Biochemist: The target is a RICIN domain-containing protein from an unclassified Frankia, with this sequence: PAAGDASAGRVASAAGSVAPRPQPAAANAGNPAAAPAAAAAPAPVPAAPAAPASKTWVDTATGACLDSDGSRVYTLGCNGGDYQQWIRDGLRLRNVHFGNCLTSKAGGYNAEGAQYPDGLYVIACDGSSSQQWVAASGTRFGQTLRNAGTGKCLDSNQSSPEGKGYQAYMLPCNGGNYQNWT

The starting minibinder is: MKKLFLVPIRENKRRILLAVVEEGIEKDAFAINYKKPNPTIEEFKNSKQVKEFIEELKKEYPGYEIVWVGN

Backbone model:
Amino acid sequence: PAAGDASAGRVASAAGSVAPRPQPAAANAGNPAAAPAAAAAPAPVPAAPAAPASKTWVDTATGACLDSDGSRVYTLGCNGGDYQQWIRDGLRLRNVHFGNCLTSKAGGYNAEGAQYPDGLYVIACDGSSSQQWVAASGTRFGQTLRNAGTGKCLDSNQSSPEGKGYQAYMLPCNGGNYQNWT
Amino acid sequence: MKKLFLVPIRENKRRILLAVVEEGIEKDAFAINYKKPNPTIEEFKNSKQVKEFIEELKKEYPGYEIVWVGN
Repeated sequence: PAAGDASAGRVASAAGSVAPRPQPAAANAGNPAAAPAAAAAPAPVPAAPAAPASKTWVDTATGACLDSDGSRVYTLGCNGGDYQQWIRDGLRLRNVHFGNCLTSKAGGYNAEGAQYPDGLYVIACDGSSSQQWVAASGTRFGQTLRNAGTGKCLDSNQSSPEGKGYQAYMLPCNGGNYQNWT
Repeated sequence: MKKLFLVPIRENKRRILLAVVEEGIEKDAFAINYKKPNPTIEEFKNSKQVKEFIEELKKEYPGYEIVWVGN
């Protein structure tokens, strides 16, 4: 059939297309939170094997850290604990304490056709697009985190309390500071 | 050896975006807006438009291995 298939082309990503430079958030990467008390290495190896680093993900608008209790995902004041440490494993974000993967799936629809909020949680790592998170330059030298399965961005806001912290949830990517993580 | 990962992202029922990713960070993007809803990711990956975009990427990023995510 004639070119009815689509329009196509190179685009700026909705998550804020990367200008040609690397992310300043590298200075705030979780390298300083390296695992404590590794036994003194018996012999130094000049080229380190690929040990996975973990880091916190801090919402630049609220100052709170992405956190999980093994099921739910929210933000909480940064506390140095491994519930707030995430391994960047390819495109996955794996919680250090529980070993499971940050996941989002699109919300279903109610009878009136309105969509429920997308889910956000941690479950066993399965390699699906629901567990793939693409970073892009955000505001304030941080990064957005966009779910490949849904196309939406991780967001958290101090006006949405949850316990002693704030809710985390998915919204269309908007370039705002509540979607900007370091 | 440097790698670029190609990451399909479904933005809505009719739009799939291909993110070009180095070490988790998007460097470029290409999208198809379909007239029919719910194209498959396989259809997207095999489309003429995506194949042509990948050939342009090879020219723009010499020395990179270009790899689909999930493979």

Structural biologist: All the structures and binding changes we discuss are computed predictions, not measurements.

Biochemist: What does G24N+I32V+N33D do to the binder?

Structural biologist: The modelled interface deteriorates sharply. Originally, the backbone of loop residue Gly24 hydrogen-bonds to target Arg88 and Ala135. On the binder's third strand, Ile32 rests against target Ala8, and Asn33 hydrogen-bonds to target Ser7. The mutant cannot be placed reliably, and no single mutation can be blamed.

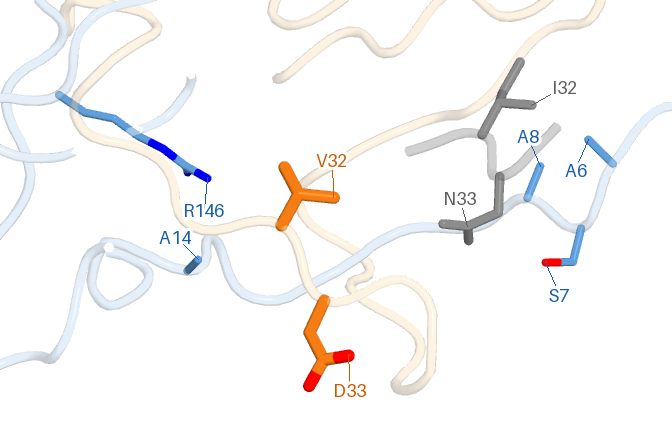
I32V and N33D on the parent's pose, with old side chains gray, new ones orange, and target residues including Ala6, Ser7 and Ala8 blue. Each close-up shows one of several predicted models, with close polar atoms joined by dashes; the text counts only contacts that most of the models share.

Biochemist: What about G24I?

Structural biologist: It is predicted to be strongly deleterious, and no dependable complex emerges. Glycine allows backbone angles that a branched residue resists, so isoleucine may distort the loop that bonds to target Arg88 and Ala135.

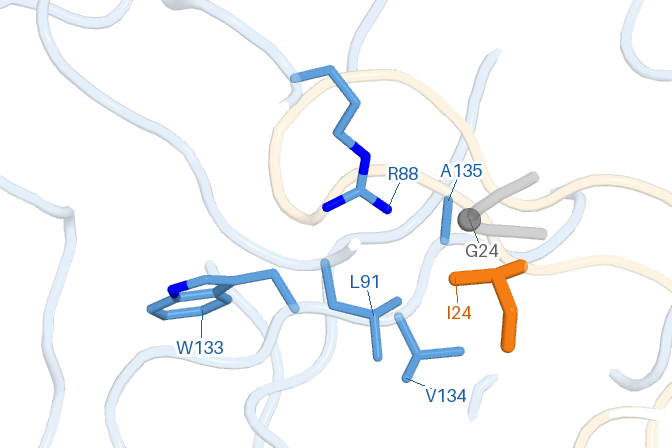
G24I on the parent's pose, with target Arg88, Val134 and Ala135.

Biochemist: How does E11K fare?

Structural biologist: The modelled interface deteriorates. Glu11, on the binder's first strand, forms a salt bridge with target Arg146. Lysine's contacts are uncertain, but a positive charge beside that arginine would plausibly be repelled.

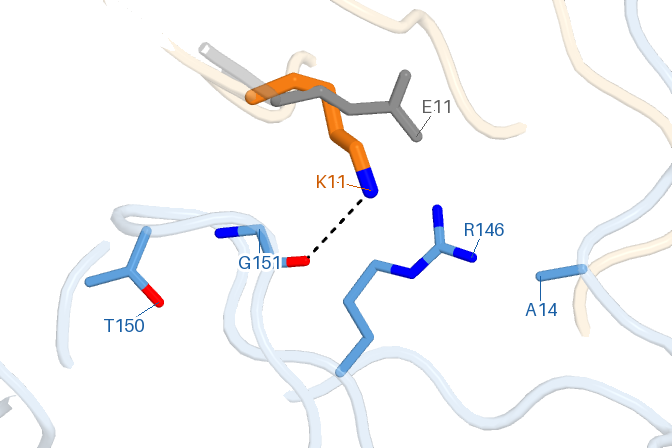
E11K with target Arg146, Thr150 and Gly151.

Biochemist: And F30A?

Structural biologist: That mutation is predicted to be highly deleterious. Phe30, on the third strand, lies over target Ala8 and Gly9, small residues that leave room for a flat ring. Alanine probably covers too little of that surface, though the design has no trustworthy placement.

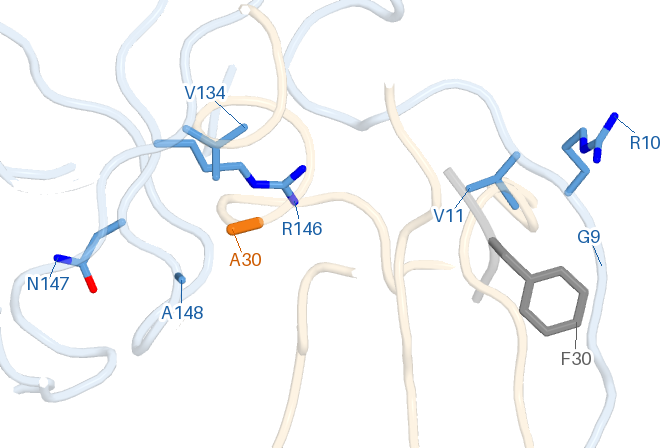
F30A on the parent's pose, with target Gly9, Arg10 and Val11.

Biochemist: What happens with L17K?

Structural biologist: The modelled interface deteriorates severely, leaving the binding geometry unresolved. Leu17, on the binder's second strand, makes a nonpolar contact with target Val11. Tucking a charge there would likely mean shedding water with nothing to compensate.

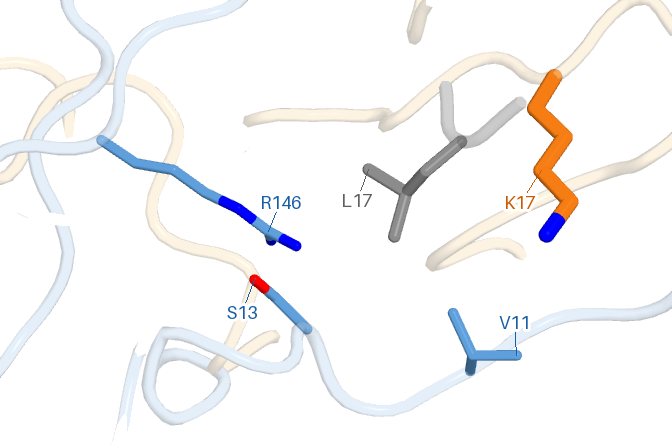
L17K on the parent's pose, with target Val11, Ser13 and Arg146.

Biochemist: What does I32A do?

Structural biologist: It is predicted to be very deleterious. Binder Ile32 sits against target Ala8, and shortening it may remove that contact or weaken the third strand, since alanine favors strands less. Without a reliable complex, I cannot separate those explanations.

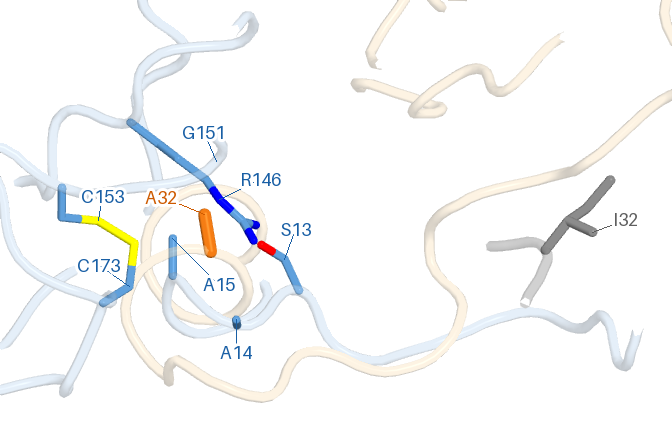
I32A on the parent's pose, with target Ser13, Ala14 and Ala15.

Biochemist: How about I9V+E56P+L57A?

Structural biologist: Together they make the modelled interface deteriorate. First-strand Ile9 leans on target Arg146 and Ala148, while Glu56 and Leu57, in the binder's second helix, only graze target Arg10. The new contacts are uncertain. Proline could disrupt the helix, or the smaller side chains could leave gaps.

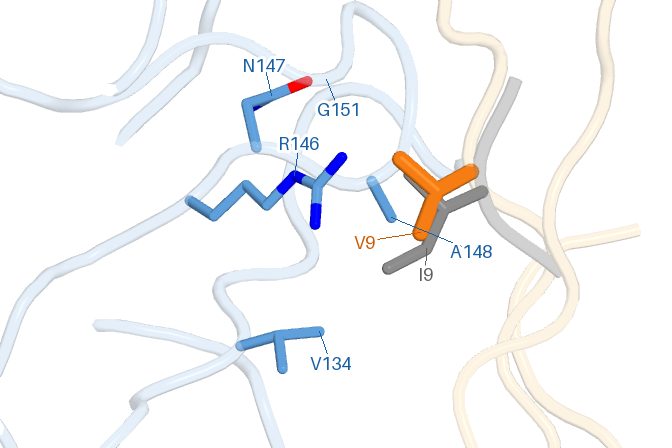
I9V with target Val134, Arg146 and Ala148.

Biochemist: And A29L?

Structural biologist: The modelled interface improves greatly. This third-strand position keeps its backbone hydrogen bond to target Val11, and leucine adds packing against target Val11 and Ser13. That extra coverage apparently outweighs a lost contact between binder Val69 and target Leu91. This design replaces the starting one as the parent sequence.

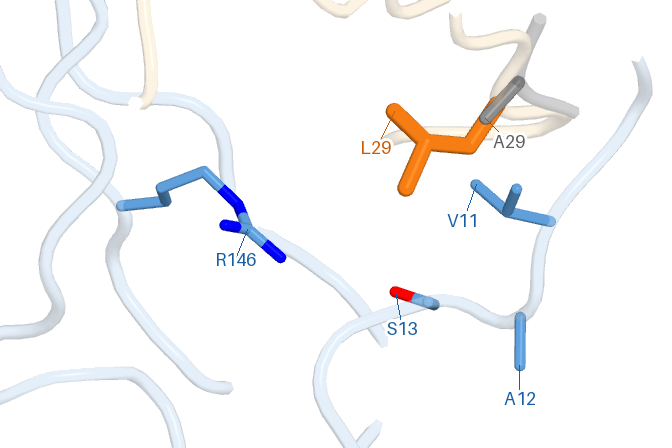
A29L with target Val11, Ala12 and Ser13.

Biochemist: What does F30L do in that background?

Structural biologist: It is predicted to be strongly deleterious. In the parent, Phe30 spans target Ala8, Gly9 and Arg10, whereas the leucine design has no convincing placement. Since alanine also fares poorly, the ring's breadth seems to matter beyond simple hydrophobicity.

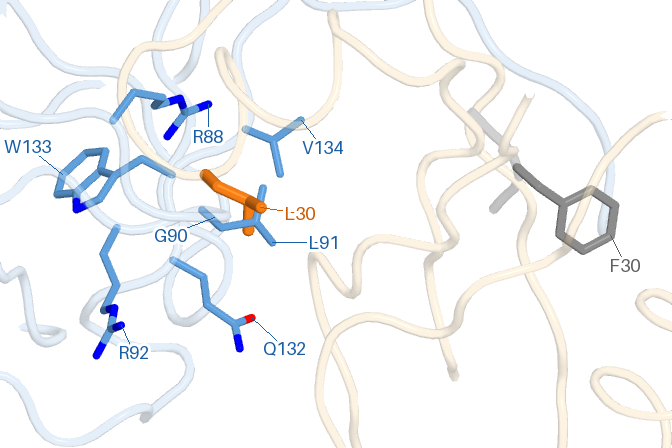
F30L on the parent's pose, with target Arg88, Leu91 and Val134.

Biochemist: What about I9V alone?

Structural biologist: The modelled interface deteriorates steeply, and the binder's position becomes uncertain. Valine is only one carbon smaller, which suggests that isoleucine's full reach is needed against target Arg146 and Ala148.

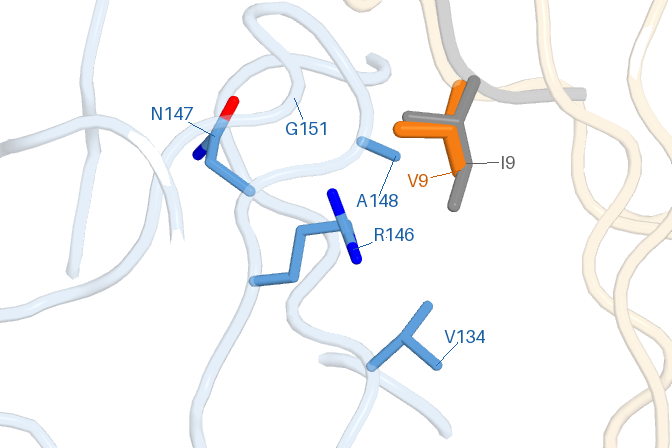
I9V with target Arg146, Asn147 and Ala148.

Biochemist: How does R10P turn out?

Structural biologist: It is predicted to be beneficial. The binder's own Arg10, on the first strand, makes a backbone hydrogen bond to target Ala148. Proline gives that up and nestles against target Gly149. Its ring may also hold the backbone in a suitable shape. The mutation joins the parent sequence.

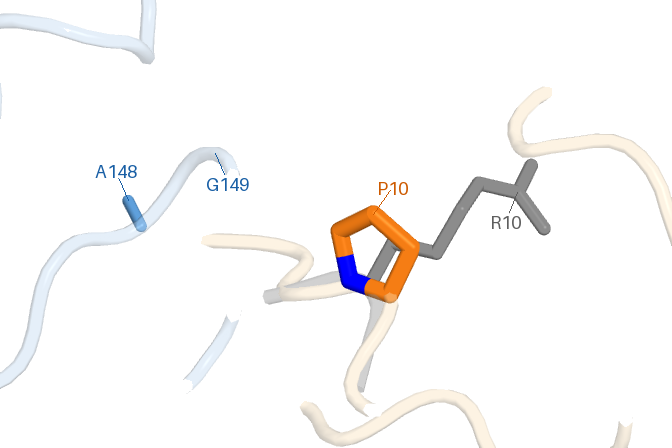
R10P with target Ala148 and Gly149.

Biochemist: And F5E+E11D+D28A?

Structural biologist: The modelled interface improves. On the first strand, Phe5 has no lasting target contact, while Glu5 just brushes target Leu91. Shortening Glu11 to aspartate trades the salt bridge with target Arg146 for packing against target Gly151. On the third strand, Asp28 packs and pairs its charge with target Arg10, which Ala28 scarcely reaches. Binder Pro10 also loses its contact with target Gly149.

These contacts do not explain the gain, and no mutation can be credited alone. All three enter the parent sequence.

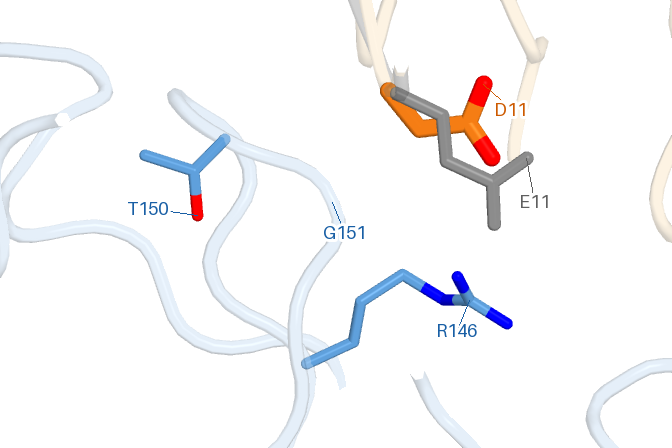
E11D with target Arg146, Thr150 and Gly151.

Biochemist: What comes of E26R?

Structural biologist: It is predicted to be severely deleterious. Third-strand Glu26 hydrogen-bonds to target Ser13, pairs its backbone with target Ala135 and touches target Ala136. A longer, positive side chain may not fit this junction, although the mutant's contacts cannot be assigned with confidence.

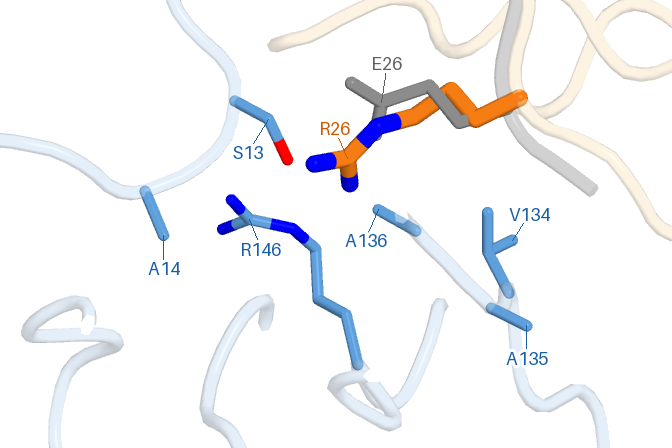
E26R on the parent's pose, with target Ser13, Ala135 and Ala136.

Biochemist: How about I25F?

Structural biologist: The modelled interface deteriorates badly. Ile25, on the third strand, only skims target Ala135 and Gln143. With phenylalanine, the binder shifts and the ring meets target Pro44. Binder Asp11 and Lys35 lose their packing against target Gly151 and Gly4, respectively, and binder Asn33 loses a hydrogen bond to target Ser7. Perhaps the original arrangement has no room for the ring.

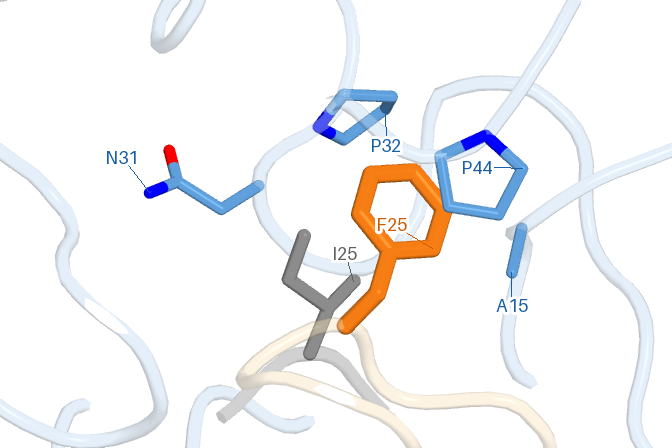
I25F with the old binder laid onto the new pose, showing target Ala15, Asn31, Pro32 and Pro44.

Biochemist: And L57R?

Structural biologist: It is predicted to be roughly neutral, so the parent sequence stays. Leu57, in the second helix, lightly touches target Arg10, and arginine brings a like charge close to it. Binder Glu56 loses its salt bridge to that residue, and binder Asn33 loses a hydrogen bond to target Ser7. New packing between binder Tyr34 and target Ala6 may offset those costs.

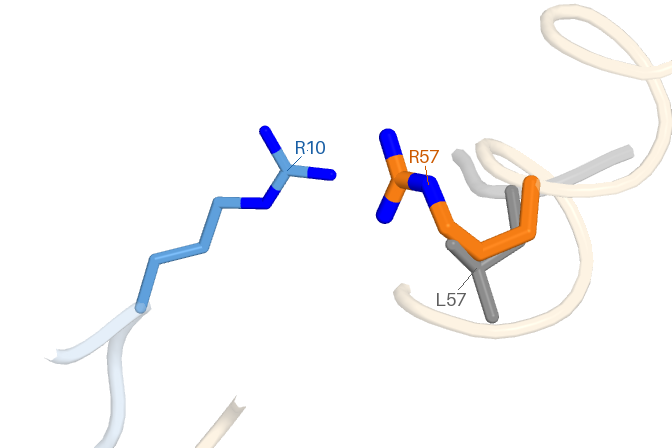
L57R with target Arg10.

Biochemist: Which design comes out best overall?

Structural biologist: The one carrying F5E+R10P+E11D+D28A+A29L. Its interface is confidently predicted and greatly improved over the start. Its sequence is: MKKLELVPIPDNKRRILLAVVEEGIEKALFAINYKKPNPTIEEFKNSKQVKEFIEELKKEYPGYEIVWVGN

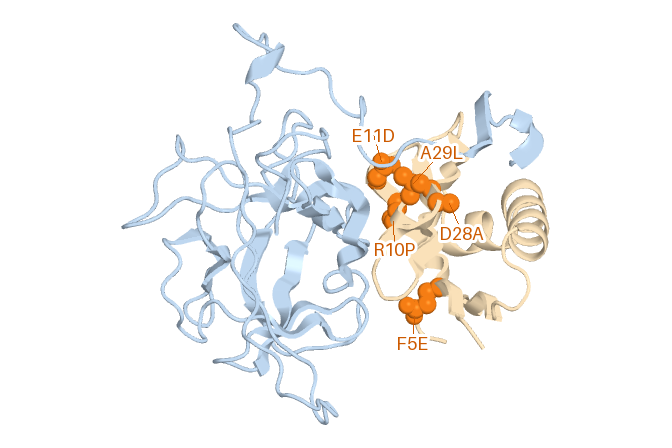
The whole final complex, with the target pale blue, the binder pale orange and side chains that differ from the start as orange spheres.

Biochemist: So what does this target want from a binder?

Structural biologist: The predictions favor a strand whose backbone pairs with target Val11, Gly9 and Ser7, here through binder Leu29, Ala31 and Asn33. Along it, they prefer leucine to alanine at 29, an aromatic ring at 30 and isoleucine at 32. Binder Gly24 and Glu26 secure target Ala135 through backbone hydrogen bonds. Nonpolar side chains cover the neighboring surface: binder Val7 and Val21 meet target Val134, and binder Ile9 meets target Arg146 and Ala148. The binder's Phe53, Glu56 and Glu60 offer target Arg10 packing and negative charge.

Proline is favored at binder position 10. Glu5, Asp11 and Ala28 are supported only as a set, which shows that a better design need not keep every salt bridge. The predictions argue against smaller side chains at binder positions 9, 30 and 32, added bulk at 24 and 25, and positive charge at 11, 17 and 26.